# Nanobody replacements against a Faecalibacterium GntR family regulator

The target is a GntR family transcriptional regulator from Faecalibacterium: MREEKASALPLLLDVRRMDENNRAYAYRMLRKNIMTLQLQPGCQLSEAELCEQLAMSRTPVHEALMMLKSEWLVDVLPQRGSIVSKISVPYLNEGFAMRRILEPALLRGLAGKLTREQLNEFQELLNRQNKDLYLDQDAADDFFISLDNDFHRLLYHDSGYDRIWEAMHNVTSHMDRVRYLDSALCRGNIASVQKEHEQIFGYLRDGLPLDVDVEALFEHHLGMYRENFQKILERFPDFFVRT

Starting nanobody, numbered sequentially: QVQLVESGGGLVQAGGSLRLSCAVSGRTDSNYAFGWFRQAPGKEREFVATITYTGSFTLYADSVKGRFTISRDTAKNMVFLQMNSLKIEDTALYYCAVGPRKHFFRFRRTNKIDYWGQGTQVTVSS

Modelled complex:
Amino acid sequence: MREEKASALPLLLDVRRMDENNRAYAYRMLRKNIMTLQLQPGCQLSEAELCEQLAMSRTPVHEALMMLKSEWLVDVLPQRGSIVSKISVPYLNEGFAMRRILEPALLRGLAGKLTREQLNEFQELLNRQNKDLYLDQDAADDFFISLDNDFHRLLYHDSGYDRIWEAMHNVTSHMDRVRYLDSALCRGNIASVQKEHEQIFGYLRDGLPLDVDVEALFEHHLGMYRENFQKILERFPDFFVRT
Amino acid sequence: QVQLVESGGGLVQAGGSLRLSCAVSGRTDSNYAFGWFRQAPGKEREFVATITYTGSFTLYADSVKGRFTISRDTAKNMVFLQMNSLKIEDTALYYCAVGPRKHFFRFRRTNKIDYWGQGTQVTVSS
Repeated sequence: MREEKASALPLLLDVRRMDENNRAYAYRMLRKNIMTLQLQPGCQLSEAELCEQLAMSRTPVHEALMMLKSEWLVDVLPQRGSIVSKISVPYLNEGFAMRRILEPALLRGLAGKLTREQLNEFQELLNRQNKDLYLDQDAADDFFISLDNDFHRLLYHDSGYDRIWEAMHNVTSHMDRVRYLDSALCRGNIASVQKEHEQIFGYLRDGLPLDVDVEALFEHHLGMYRENFQKILERFPDFFVRT
Repeated sequence: QVQLVESGGGLVQAGGSLRLSCAVSGRTDSNYAFGWFRQAPGKEREFVATITYTGSFTLYADSVKGRFTISRDTAKNMVFLQMNSLKIEDTALYYCAVGPRKHFFRFRRTNKIDYWGQGTQVTVSS
């Protein structure tokens, strides 16, 4: 009854932001490394090593780890220390379910009702997404997740639900790790996602026709990672748990 | 400035084995990852395998998975590719590569690579 955990690689660090205290910087660096799988699912975290790498005392590092525990990204085990959580298939499915339930309702509430300024914001995001696809396919891969997130964030923002968007962060964390792998390894969906964003924008601008199955649209749009999910599981079986 | 020198290529019969070596000189650290690529005549350079700086994690192209093993000696600053059960289709010029760790899962894309070796020829005969 003994399995051994993999040692963590050192963190990849970004420059500290202006006005960013130690806890906030530690949290941001750890989270980014977890979400981009630079800290692999299941690897052991040492607070002492993290303190050295981040050049800070234990308190802010510990607080950052507790924040990540509350987001289901770190398991804190009293006898075994802290471990980067494996990607839970149930938590992944729950993140998808939350978005699948909420986002069709956002479209229904906004369609045909946005101001010209709000529509211009959506159009600007679409234009940037198209530009990035033309400039460099690999650069598009680097920015596409953030541009996709920005598009969907505007749906919540224009509905008056910024706090719902922020709270969703906790629930979608495992889905987002899979989205990263899908984007990095399997890039066949980028054009389809952009085309569906254009379709959603058309409904926002012109109103929602009676014969459109909005639930099916969002099921497909949000669920594109599922097309490659079995391949991802087969390539990285140790990243996942079924529980 | 990082320099990469491959060795160990040659002629081998199908079903045989070869071990490629790559000597890495210059400064590297855990912000880098290492890989092997290959280019057959008339084809584009393609990903073969990658390994993290510490050797803790590896990825392989589907065409070589189970037959090839990438490994690393950090103390000697070496990267190796053990190639078993070689096929005629494995005939190519094999390149050692170094790129940013942040692109580890994207090394299938050659524009993510910072440094290339000169290559070593592997020829598999029937």

All structures and binding changes described here are computed predictions rather than laboratory measurements.

## CDR3 and the shared aromatic patch

The CDR3 variant Arg101Gln/Lys102Arg gives a large predicted loss. In the starting design, Arg101 lies against target Leu9 and Leu12 and hydrogen-bonds to Gln38 and the Pro10 backbone, while binder Lys102 only grazes the target. The variant cannot be placed reliably. The shorter glutamine may fail to span these contacts, although the two replacements are not separated.

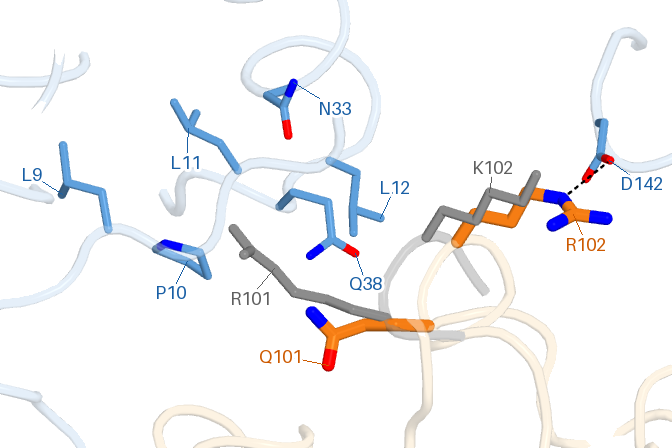
Arg101Gln/Lys102Arg near target Leu9, Pro10, Leu12 and Gln38, with old side chains gray, new ones orange and target residues blue. Throughout, dashed lines are the polar contacts of just the one model drawn; the text goes by what most predictions agree on, which may be fewer bonds.

Asn31Thr/Phe57Leu is predicted to bind more tightly and becomes the running best. In CDR1, Thr31 still meets target Leu12, and in CDR2, Leu57 retains target Gln40, Phe236 and Phe239. Elsewhere, binder Arg101 loses some contact with target Gln38, and binder Arg108 no longer sits near the like-charged target Arg235. Reduced repulsion may contribute, but neither replacement can be credited alone.

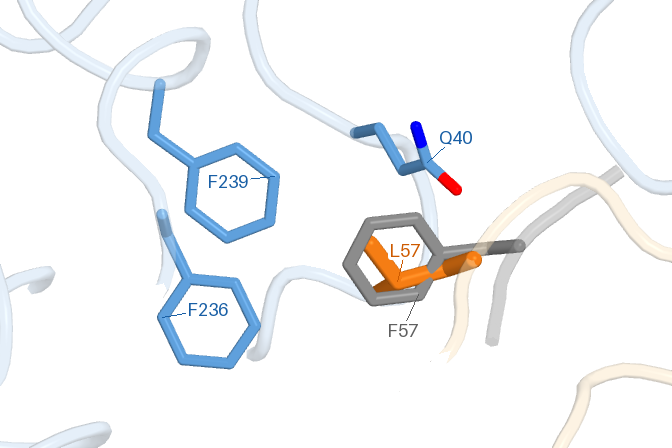
Phe57Leu beside target Gln40, Phe236 and Phe239.

Phe105Leu, in CDR3, is predicted to be severely damaging. The phenylalanine ring sits among target Leu37, Leu181, Phe236 and Phe239, and with leucine no dependable binding arrangement emerges. Hydrophobicity alone appears insufficient: this patch probably needs the ring's larger, flatter surface.

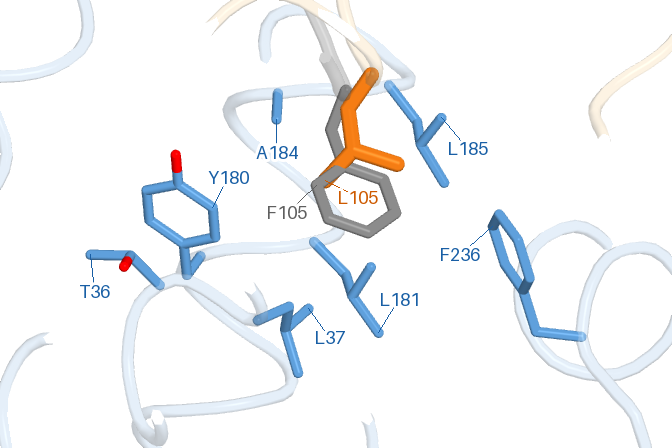
Phe105Leu among target Leu37, Leu181, Leu185 and Phe236.

With Tyr53Trp/Arg109Leu, predicted binding is improved, and both replacements are carried forward. In CDR2, Trp53 brushes target Leu9, where tyrosine had no consistent contact. In CDR3, Leu109 gives up arginine's salt bridge to target Asp141 and its hydrogen bonds to the Ser183 and Ala184 backbone, but stays against target Arg187. A neutral side chain may suit that positive neighbor, though the tryptophan could also be responsible.

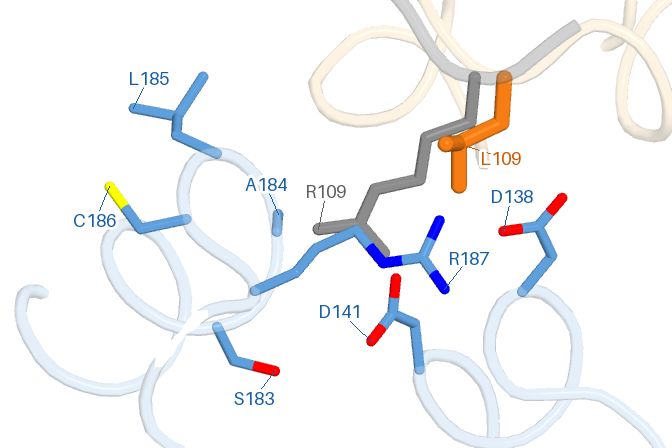
Arg109Leu near target Asp141, Ser183, Ala184 and Arg187.

## Along the target's N-terminal loop

Thr54Asn, in CDR2, brings a predicted gain and joins the running best. Both side chains rest against target Leu9, so the contacts do not explain the preference for an amide over a branched alcohol.

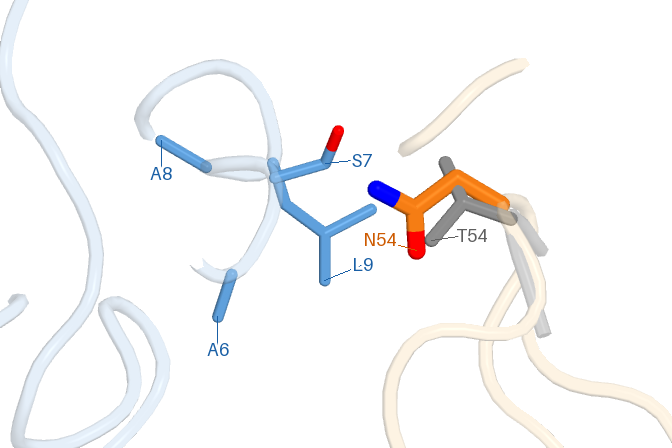
Thr54Asn alongside target Ala6 through Leu9.

The CDR3 replacement Lys102Asn is computed to be strongly unfavorable. Lysine only skims target Leu12, Gln38 and Tyr180, and asparagine still skims the first two. Farther away, binder Leu59 and Leu109 release target Phe236 and Arg187, respectively, while new contacts include a salt bridge from binder Arg106 to target Asp142. Lysine's length or charge may therefore support the interface indirectly.

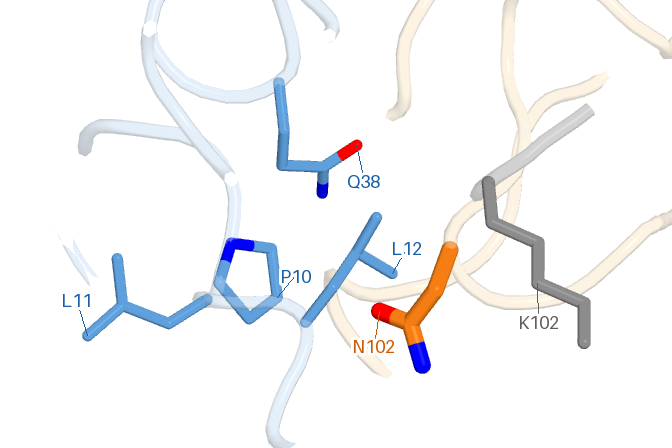
Lys102Asn near target Pro10, Leu11, Leu12 and Gln38.

Ser56Tyr is predicted to bind more weakly. This CDR2 serine lightly touches target Ser7, Leu9 and Gln40, whereas tyrosine presses against Ala6 and Gln40. Added contact does not help here, perhaps because the ring crowds the target loop.

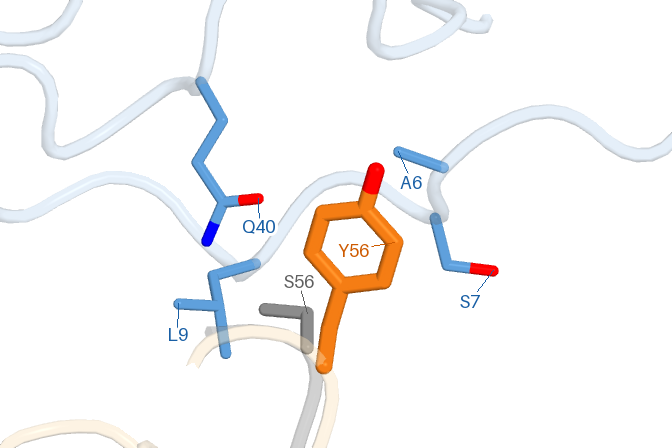
Ser56Tyr with target Ala6, Ser7, Leu9 and Gln40.

Ser30Tyr, in CDR1, leaves predicted binding essentially unchanged and is not retained. Either residue contacts target Pro10, suggesting that there is room for a ring but little benefit from one.

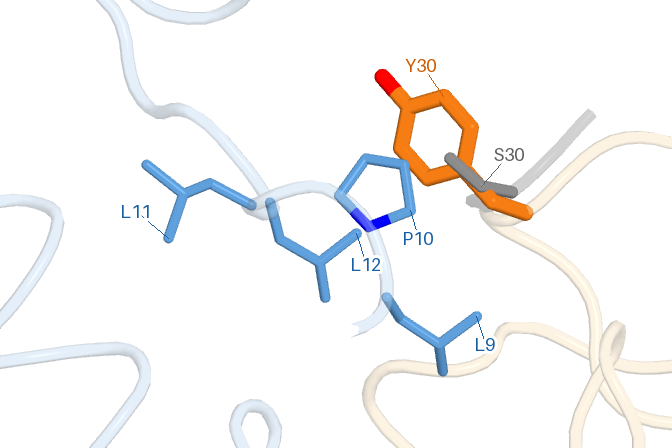
Ser30Tyr alongside target Leu9 through Leu12.

## CDR contacts around target Leu9, Gln38 and Gln40

For Leu57Lys/Leu109Tyr, predicted binding is sharply reduced. Lys57 exchanges leucine's packing against target Gln40, Phe236 and Phe239 for a hydrogen bond to the target Leu37 backbone. Tyr109 keeps the contact with target Arg187, but neighboring binder Arg108 loses its hydrogen bond to target Ala184. Placing a charge beside the aromatic patch is a plausible cause, although the tyrosine may contribute.

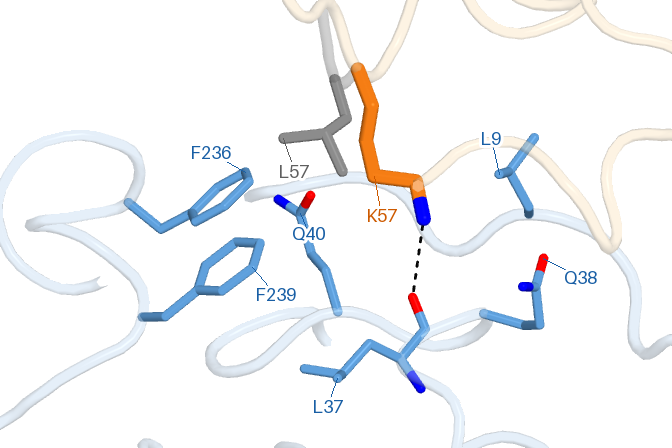
Leu57Lys near target Leu37, Gln40, Phe236 and Phe239.

Ser30Gly/Leu57Val produces a large predicted loss. Neither smaller residue holds a steady contact, removing packing against target Pro10 and against Gln40, Phe236 and Phe239. The nanobody shifts, and its Thr31, Arg101 and Leu109 also lose interactions. One or both of the replaced side chains probably help hold its orientation.

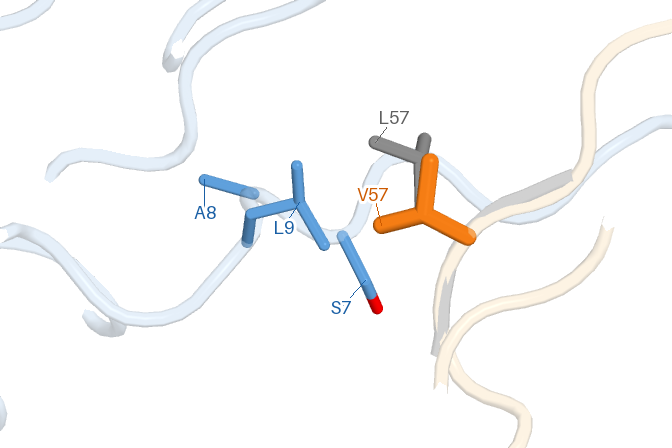
Leu57Val with target Ser7, Ala8 and Leu9, the earlier binder superimposed on the new pose.

Arg101Pro/Arg108Ser, within CDR3, is predicted to be highly damaging and yields no reliable complex. In the running best, Arg101 hydrogen-bonds to target Pro10 and Gln38, and Arg108 to the backbone of target Ala184 and Leu185 at a helix end. Proline cannot donate such bonds and serine has little reach, so either replacement could account for the loss.

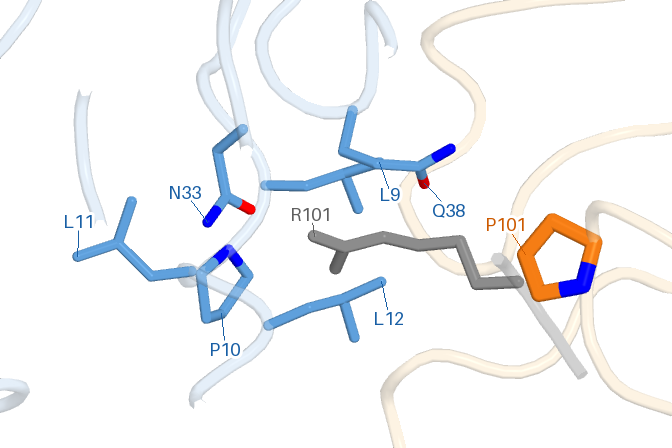
Arg101Pro near target Leu9, Pro10, Leu12 and Gln38, the variant superimposed on the earlier design's pose.

The CDR2 variant Leu57Met/Leu59Val is predicted to be tolerated, with no clear change, and the running best stands. Met57 keeps target Gln40 and Phe239 but not Phe236, which binder Val59 contacts just as leucine did. Preserving hydrophobic cover over the patch seems sufficient.

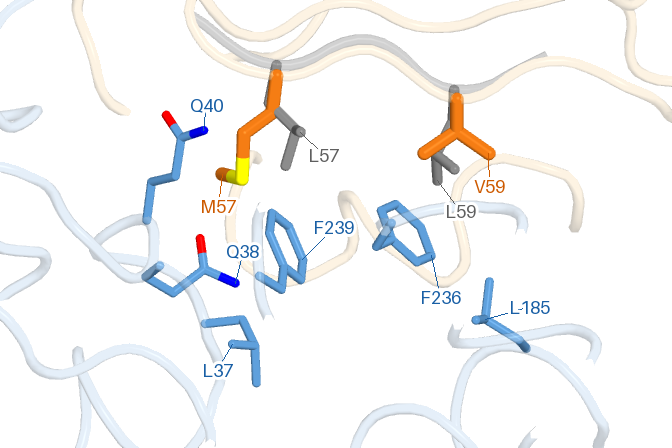
Leu57Met/Leu59Val beside target Gln40, Leu185, Phe236 and Phe239.

Arg101Gln/Leu109Val is predicted to bind far more weakly. Gln101 lacks arginine's hydrogen bonds and merely grazes target Leu9 and Gln38, while Val109 loses target Arg187. The nanobody moves, and its Leu59 leaves target Phe236. Both new side chains may be too short, though their effects cannot be separated.

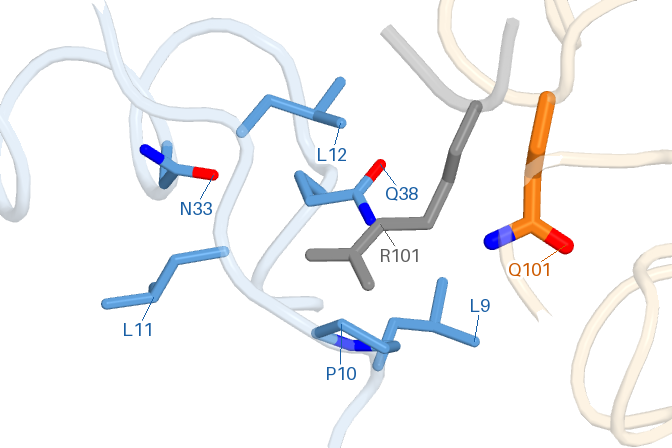
Arg101Gln near target Leu9, Pro10, Leu12 and Gln38.

Thr31Ser/Ser56Trp is computed to be markedly unfavorable. Without threonine's methyl group, Ser31 no longer contacts target Leu12. Trp56 reaches target Lys5 in place of serine's light contacts, while binder Thr52 and Asn54 lose target Leu9 and binder Leu57 loses target Phe236. As with tyrosine, bulk at position 56 may disturb CDR2 packing, although Ser31 could share the responsibility.

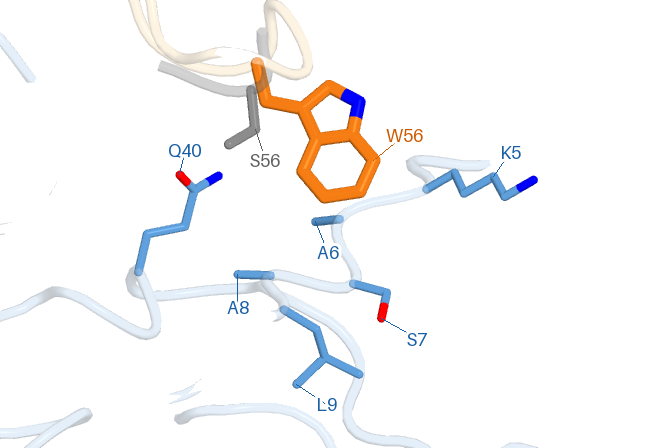
Ser56Trp with target Lys5 through Leu9 and Gln40.

## The interface as a whole

The overall best design carries Asn31Thr/Tyr53Trp/Thr54Asn/Phe57Leu/Arg109Leu. Its interface is modelled with confidence and shows a large predicted gain over the start.

Its sequence is: QVQLVESGGGLVQAGGSLRLSCAVSGRTDSTYAFGWFRQAPGKEREFVATITWNGSLTLYADSVKGRFTISRDTAKNMVFLQMNSLKIEDTALYYCAVGPRKHFFRFRLTNKIDYWGQGTQVTVSS

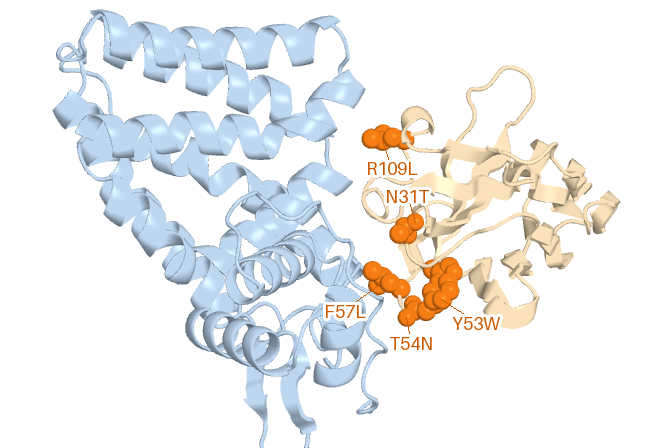
The whole final complex, with the target pale blue, the binder pale orange and side chains that differ from the start as orange spheres.

The predictions favor a binder that covers two largely hydrophobic regions. On the patch containing target Phe236 and Phe239, they favor aromatic Phe105, supported by nonpolar side chains at binder positions 57 and 59: two leucines, or methionine with valine. Along target Leu9 to Leu12, they favor the long, hydrogen-bonding Arg101, with packing from binder Ser30, Thr31, Thr52, Trp53 and Asn54. Elsewhere in the favored design, binder Arg108 bonds to the target backbone, and binder Leu109, Asn111, Lys112 and framework Asp62 meet target Arg187, Asp138, Asp142 and Arg235, respectively.

Single replacements argue against leucine at binder position 105, asparagine in place of Lys102, and a bulky ring at 56. With less certainty, paired replacements argue against removing Arg101 or Arg108, placing a charged or shorter side chain at 57, and trimming positions 30, 31 or 109.